User: The target is a DUF3850 domain-containing protein from Flavobacterium.

Target sequence: MKHELKIYPEHYRNVLLGLKKVEVRLNNRNYQENDLLLLNEYDPNKQKYTGGQVIRKVDFIIKDVAGLAHNYVVLQISKPL

Starting antibody Fv: VH: QVQLVQSGAEVKKPGSSVKVSCKASGYTFDYYIFSWVRQAPGQGLEWMGRINPSYDITNYAQKFQGRVTITADKSTSTAYMELSSLRSEDTAVYYCARQSYEPGTRNYKEYWGQGTTVTVSS VL: QSVLTQPPSASGTPGQRVTISCSGSSSNSDYYSVNWYQQLPGTAPKLLIYDNNKRPRGVPDRFSGSKSGTSASLAISGLQSEDEADYYCAANDLVLQTTVFGGGIKLTVL

Here is the predicted structure of the unmutated complex.
């Protein structure tokens, strides 16, 4: 499954640099392992998409843990091959 | 309105370096990714690398890794490509191109510079 | 790495329809869109088609693009002598943050 998602500039930069290896998302998409995330950079201050785009693969899904809001998941992500 | 104007032609010796400039106008420079693409005589288009001026993040084609350096100067709205350790097969026309986007689509290279001819000869 | 393969040449006669192909070496083209560039002799490339099938302003509607699976096509209807050019498909690799061009196809109008 492919998911097109908005991502804010700071997080986009950190995903590109390999510093951010997770995405915390409301599970309104029924995310599955091996799904692809197309992350589209959106600048909320300029109210526009910048054209920054990056793809990642969901490796693992963490849910129902303390400190995580109801219906949220943590998606562990990596570069697909 | 959007314009990319490149520096003039260059003749270089093997083993030297070349630095090509691409001055942008008609838009906000650091919002858009720049790519460099070259074309040897009688050959196809070859992507060399890109820069995201907002973050100074670069990505290079594997073939050019270690020889190419792409930079941007936001104050002059100018992108640069420097290629070192020149060889005769680096003789080509070098183009800069600005990425464009439409929400819900993928990016594309809408605006191109006029090209800069670099000749490497002994 | 993504690879885009194009035949080296194609030809057609004025008024006819020609189809130019572009094949991906992997299924990555299902997630990435294909762009098409026209290059007239001695000029910079010009964007012809973006996002598989969209035309920028100023590109005639006789140029059309399509994509099915790993294959993309550029169709030129009502072929004209000025359509004699090189045509390149391209795609972005959103993993590596790179772009790949096909090898190009020389279209001759006879």

All structures here are computed, so every effect on binding is a prediction rather than a measurement.

Round 1 is H:T105I/L:Y31L/L:Q97L, with each chain numbered sequentially, H: and L: marking the heavy and light chains, and target residues unprefixed. Would swapping the starting design for this variant improve our hit?

Expert: No, it is predicted to be a large setback. At the start, H:Thr105 and L:Gln97 hydrogen-bond to Gln53, L:Gln97 rests against Leu16, and L:Tyr31 lies on Leu36 and Ile55. The variant cannot be placed reliably, so its contacts are unknown. Leucine lacks the hydrogen-bonding amide of L:Gln97, which may matter, but any of the substitutions could be responsible.

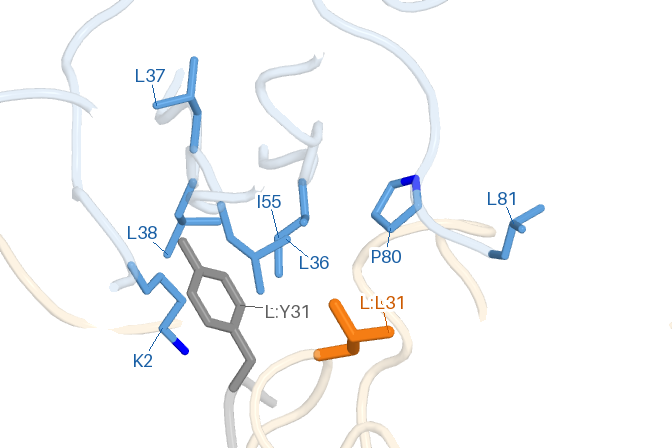
L:Y31L is shown near Leu36 and Ile55, with the old side chain gray, the new one orange and target residues blue. Dashes in these pictures mark polar contacts in a single prediction; the description keeps to bonds found in a majority of the models.

User: Gain, loss or no change from H:Y31E?

Expert: A large predicted gain, and this becomes the baseline. In CDR-H1, H:Tyr31 leans on Lys46, whereas the glutamate has no lasting contact. Elsewhere, H:Arg106 leaves Leu38 and H:Asn107 loses its backbone hydrogen bond to Gln53. These contacts do not explain the gain, though a negative charge plausibly suits the nearby Lys46 and Lys48.

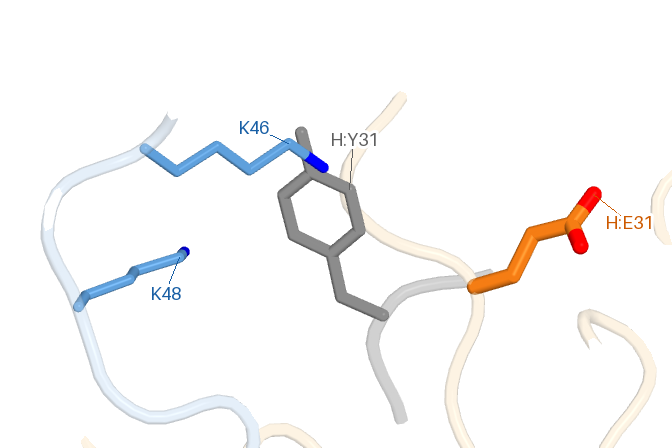
H:Y31E is shown with the target's Lys46 and Lys48.

User: Rank H:D30F/H:Y101N/H:E102D against the baseline: which binds more strongly?

Expert: The baseline is predicted to bind more strongly. In CDR-H3, H:Tyr101 lies against Gly51, while the asparagine meets Thr50 instead. Shortening H:Glu102 removes a glancing contact with Lys48, and neither residue at H:30 engages the target. Losing an aromatic ring over glycine's exposed backbone may contribute, but that change is not isolated.

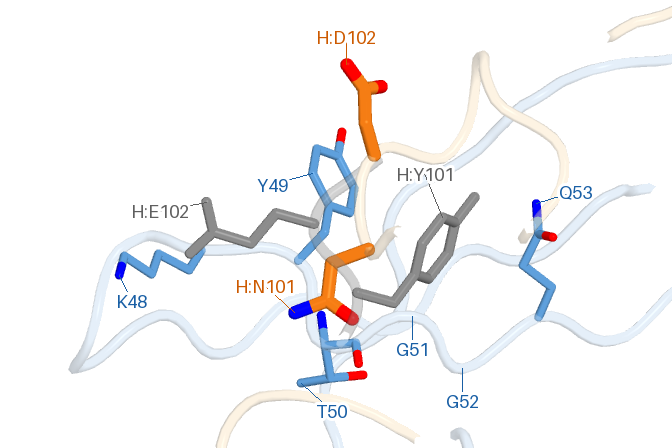
H:Y101N and H:E102D appear beside Lys48, Thr50 and Gly51.

User: Explain what H:D30W does to binding.

Expert: It leaves predicted binding about the same, so the baseline stays. Neither aspartate nor tryptophan holds a contact from this CDR-H1 position, which probably explains why so much extra bulk is tolerated.

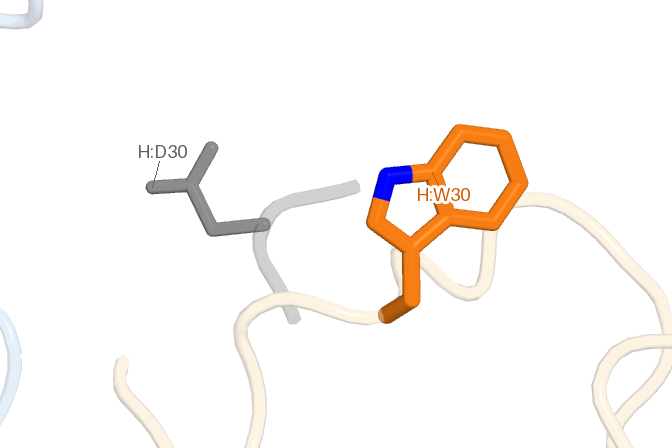
H:D30W is shown with the old binder overlaid on the new pose and no target residue close enough to draw.

User: Would swapping the baseline for H:D30Y/H:Y101L/L:L94W improve our hit?

Expert: No, a large setback is predicted. In CDR-L3, L:Leu94 sits against Gln53 and Ile55 and forms a backbone-to-backbone hydrogen bond with Ile55. Tryptophan touches Leu38 and Ile55 but lacks that bond, the binder shifts, and L:Val95 leaves Lys79. H:Leu101 trades packing against Gly51 for a backbone bond to it, while H:30 stays unengaged. The bulky indole may disturb the seating of CDR-L3, although its share of the loss is unknown.

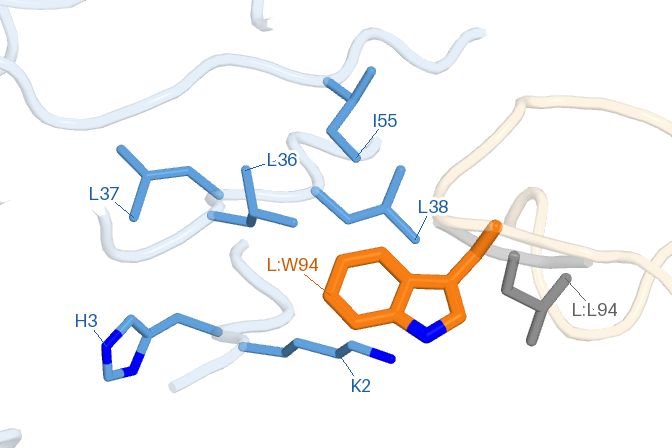
L:L94W appears near Leu38 and Ile55, with the old binder overlaid on the new pose.

User: Gain, loss or no change from H:D30N/H:E102V/L:L94V?

Expert: A large computed loss. L:Val94 keeps the backbone bond and packing with Ile55 but no longer reaches Gln53. H:Val102 gives up the faint Lys48 contact, and H:Asn30 only grazes Lys46. As the binder shifts, H:Tyr55 loses Tyr12 and its bond to Glu41, and H:Ile57 leaves Leu17. New contacts from H:Glu31 to Lys46, H:Asn52 to Glu41 and H:Tyr55 to Pro9 apparently do not compensate.

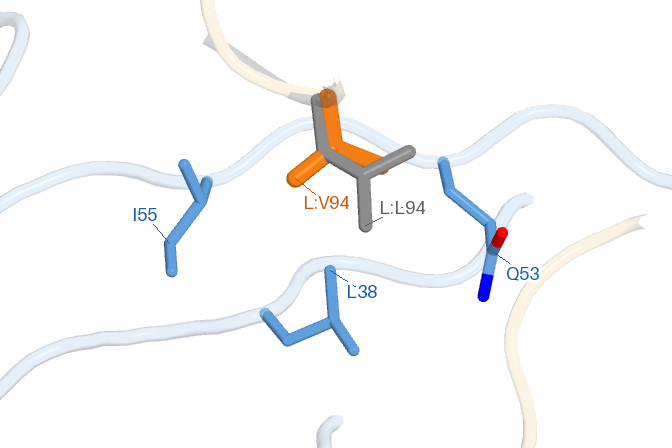
L:L94V is shown with Leu38, Gln53 and Ile55.

User: Which binds more strongly, H:Y55D/H:Y101S/L:Q97H or the baseline?

Expert: The baseline, by a wide predicted margin. There, H:Tyr55 in CDR-H2 lies against Tyr12 and Arg13 and hydrogen-bonds to Glu41, H:Tyr101 covers Gly51, and L:Gln97 links Leu16 with the Gln53 backbone. The variant has no dependable bound structure. Removing both rings and putting an acid near Glu41 are possible causes.

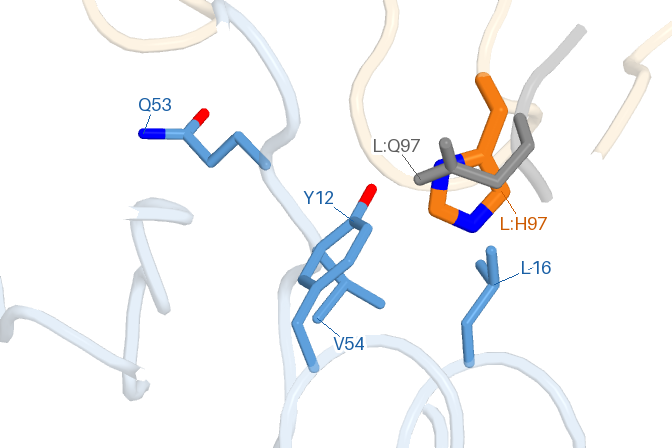
L:Q97H is shown with Tyr12, Leu16 and Gln53.

User: Explain what L:V95H/L:Q97Y does to binding.

Expert: It is expected to impair binding severely. L:Val95 normally nestles among Ile55, Lys79 and Pro80, while L:Gln97 bonds to the Gln53 backbone. No trustworthy placement emerges for the variant, so it is only an inference that the larger rings fit poorly where CDR-L3 meets the target.

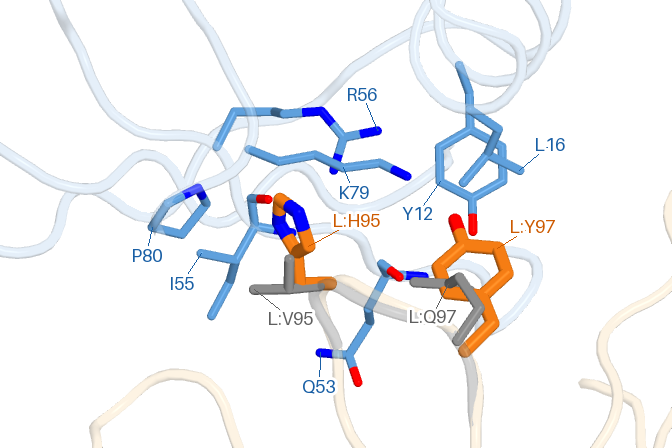
L:V95H/L:Q97Y is overlaid on the earlier design's pose, near Leu16, Gln53, Ile55, Lys79 and Pro80.

User: Would swapping the baseline for H:Y32M improve our hit?

Expert: No, it is modelled as a lateral change and is not kept. Neither tyrosine nor methionine makes a persistent contact from this CDR-H1 position, so there seems little to gain or lose.

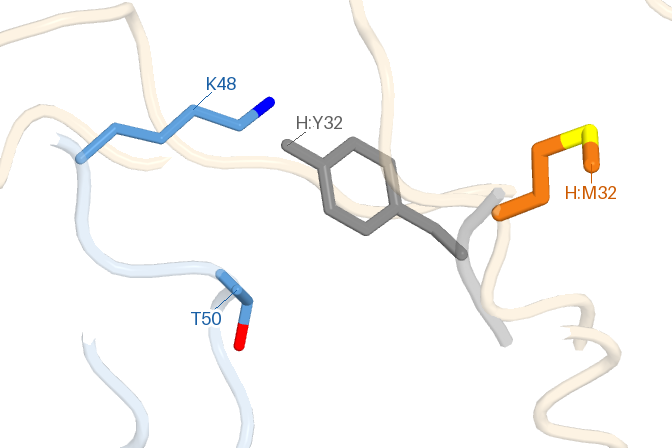
H:Y32M is shown with Lys48 and Thr50.

User: Gain, loss or no change from L:D30L/L:Y31F/L:L94F?

Expert: A predicted loss. In CDR-L1, L:Leu30 stays against Leu36 but drops the backbone hydrogen bond to Lys2, and L:Phe31 adds Leu81 to the existing Leu36 and Pro80 contacts. L:Phe94 preserves leucine's interactions and also reaches Leu38 and Val54. H:Tyr32 gains a bond to Lys48, while L:Val95 loses Lys79. The lost interactions may outweigh the extra hydrophobic packing, but the contacts give no clear answer.

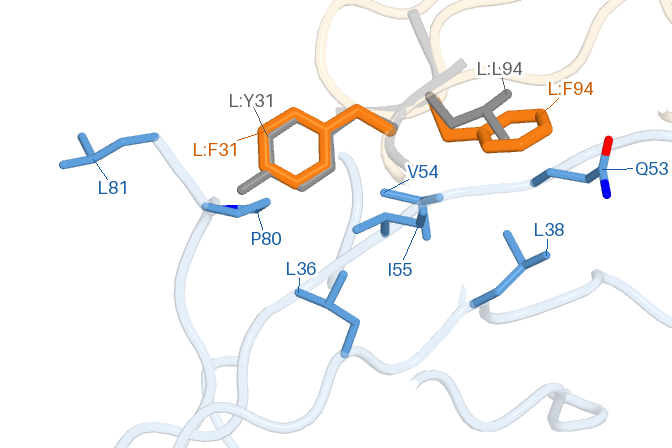
L:L94F and L:Y31F appear among Leu36, Leu38, Ile55, Pro80 and Leu81.

User: Rank H:P103D against the baseline: which binds more strongly?

Expert: Neither; they look equivalent in the predictions, and proline stays. H:Pro103 in CDR-H3 has no stable contact in the baseline, and aspartate merely brushes Lys48, seemingly too lightly for the opposite charges to help. L:Leu94 also loses touch with Gln53.

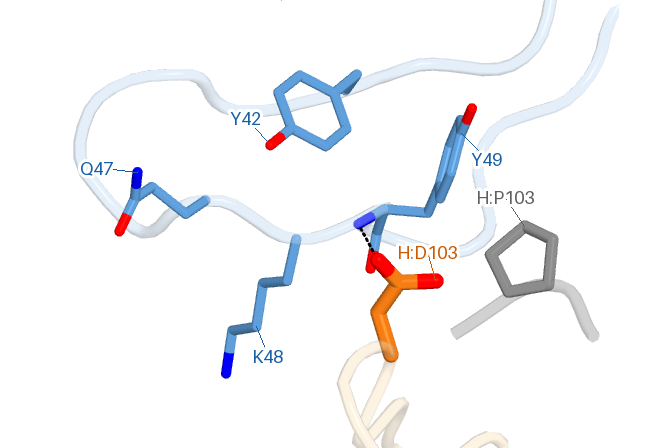
H:P103D appears near Lys48 and Tyr49, with the old binder overlaid on the new pose.

User: Explain what H:N52Y/L:L96E does to binding.

Expert: It enhances predicted binding, and both substitutions join H:Y31E in the baseline. Neither original residue engages the target consistently. Now H:Tyr52 in CDR-H2 hydrogen-bonds to Tyr12 and lies against Tyr12 and Leu16 on the target's helix, while L:Glu96 in CDR-L3 forms a salt bridge with Lys79. The ring's longer reach, the complementary charge or both could account for the gain.

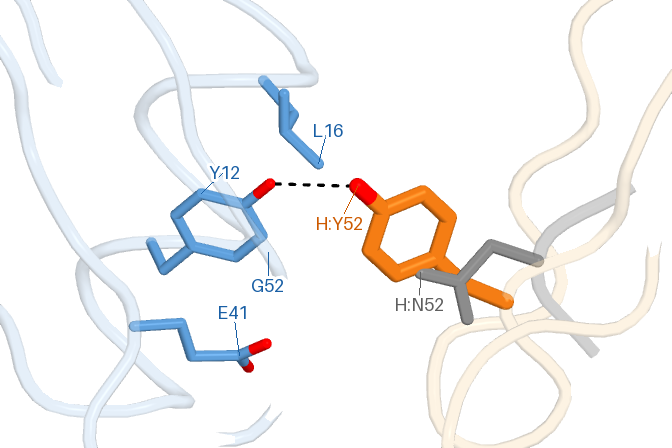
H:N52Y is shown with Tyr12, Leu16 and Glu41.

User: Would swapping the baseline for L:D30Q/L:Q97Y improve our hit?

Expert: No, the prediction is a large setback. L:Gln30 retains aspartate's contacts with Lys2 and Leu36, and H:Tyr101 gains Thr50. L:Tyr97 still touches Leu16 but lacks glutamine's hydrogen bond to the Gln53 backbone. That makes L:97 the likelier cause, though it is not changed alone.

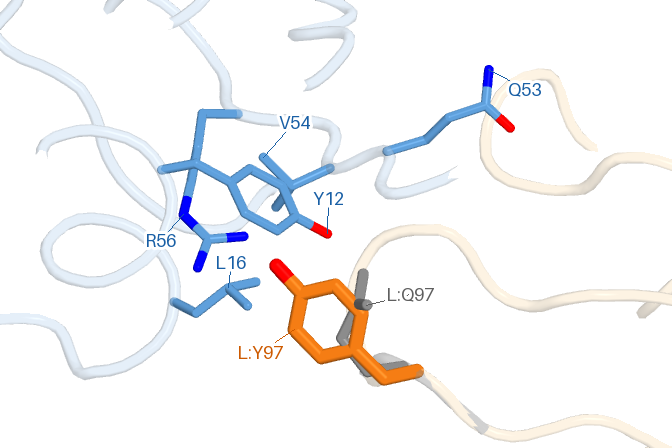
L:Q97Y is shown with Tyr12, Leu16 and Gln53.

User: Gain, loss or no change from H:I33Y/L:Y31L/L:Q97N?

Expert: Essentially no predicted change, so the baseline stays. In CDR-H1, H:Ile33 only skims Gly52, whereas tyrosine hydrogen-bonds to Glu41 and fits against Glu41, Thr50 and Gly52. L:Asn97 keeps Leu16 but bonds to Tyr12 instead of Gln53, and L:Leu31 loses tyrosine's hold on Leu36 and Pro80.

The binder shifts: H:Arg50 bonds to Tyr12, H:Tyr52 trades packing against Tyr12 for Asp43, and H:Tyr55 loses Arg13 and its Glu41 bond. Gains and losses may cancel.

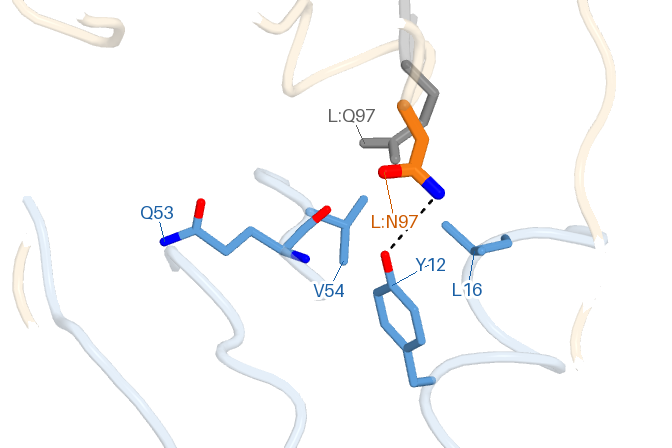
L:Q97N is shown with Tyr12, Leu16 and Gln53.

User: Rank H:I33Y/H:K109L/L:Q97N against the baseline: which binds more strongly?

Expert: The variant is predicted to be stronger and becomes the baseline. H:Tyr33 again replaces a faint Gly52 contact with packing and a Glu41 bond, and H:Tyr52 and H:Tyr55 rearrange similarly. Here L:Asn97 keeps Leu16 and the bond to the Gln53 backbone while adding one to Tyr12. Neither residue at H:109 in CDR-H3 holds a contact. The advantage over the previous round could come from retaining L:Tyr31, from an indirect effect of H:Leu109, or from both.

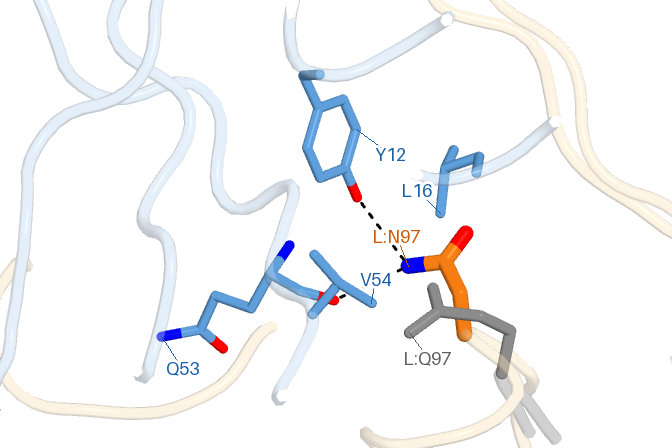
L:Q97N appears beside Tyr12, Leu16, Gln53 and Val54.

User: Explain what H:R106H does to binding.

Expert: It leaves computed binding about the same and is not kept. H:Arg106 in CDR-H3 sits near the similarly charged Lys2, while histidine hydrogen-bonds to Gln53. That exchange looks favorable, so the contacts do not explain the flat result.

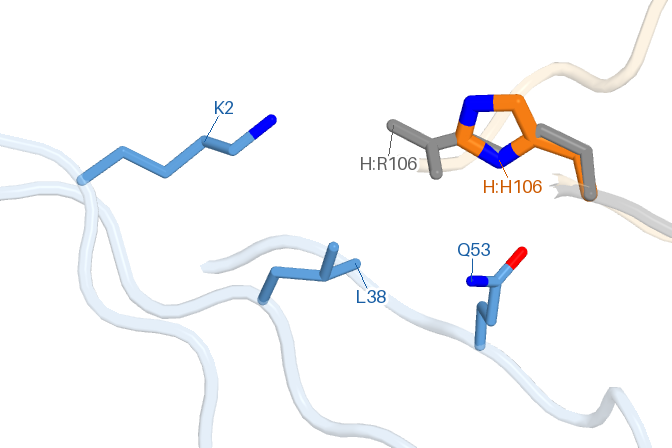
H:R106H is shown with Lys2, Leu38 and Gln53.

User: Which design is best overall?

Expert: The one carrying H:Y31E/H:I33Y/H:N52Y/H:K109L/L:L96E/L:Q97N. It is predicted to bind far better than the start, with a confidently modelled interface.

Final sequence: VH: QVQLVQSGAEVKKPGSSVKVSCKASGYTFDEYYFSWVRQAPGQGLEWMGRIYPSYDITNYAQKFQGRVTITADKSTSTAYMELSSLRSEDTAVYYCARQSYEPGTRNYLEYWGQGTTVTVSS VL: QSVLTQPPSASGTPGQRVTISCSGSSSNSDYYSVNWYQQLPGTAPKLLIYDNNKRPRGVPDRFSGSKSGTSASLAISGLQSEDEADYYCAANDLVENTTVFGGGIKLTVL

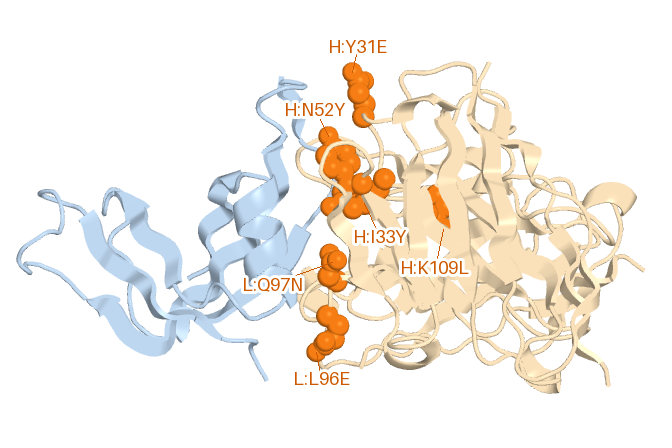
The whole final complex has the target pale blue, the binder pale orange and the side chains that differ from the start as orange spheres.

User: What does this target want from a binder?

Expert: The predictions favor a CDR-L3 seated along the target strand from Gln53 to Arg56. Leucine at L:94 pairs its backbone with Ile55, compact valine at L:95 meets Ile55, Lys79 and Pro80, and an amide at L:97 touches Leu16 while bonding to the Gln53 backbone. The H:Thr105 backbone also holds Gln53.

They favor acids facing the target's lysines: in the final model, H:Asp30 pairs with Lys46, H:Glu31 with Lys48 and L:Glu96 with Lys79. Only H:Y31E shows a benefit on its own.

Tyrosines supply much of the rest, with H:33 at Glu41, H:52 at Asp43, H:101 along Tyr49 to Gly51, and L:31 on Leu36 and Ile55. H:Tyr55 and H:Ile57 cover the helix around Pro9.

The predictions argue against resizing L:Leu94, putting rings at L:95 or L:97, removing the L:97 amide, or replacing H:Tyr55 and H:Tyr101 with smaller residues, although these warnings all come from combined substitutions. Overall, they favor adding matched charges and hydrogen bonds while preserving the bonds to the target's backbone.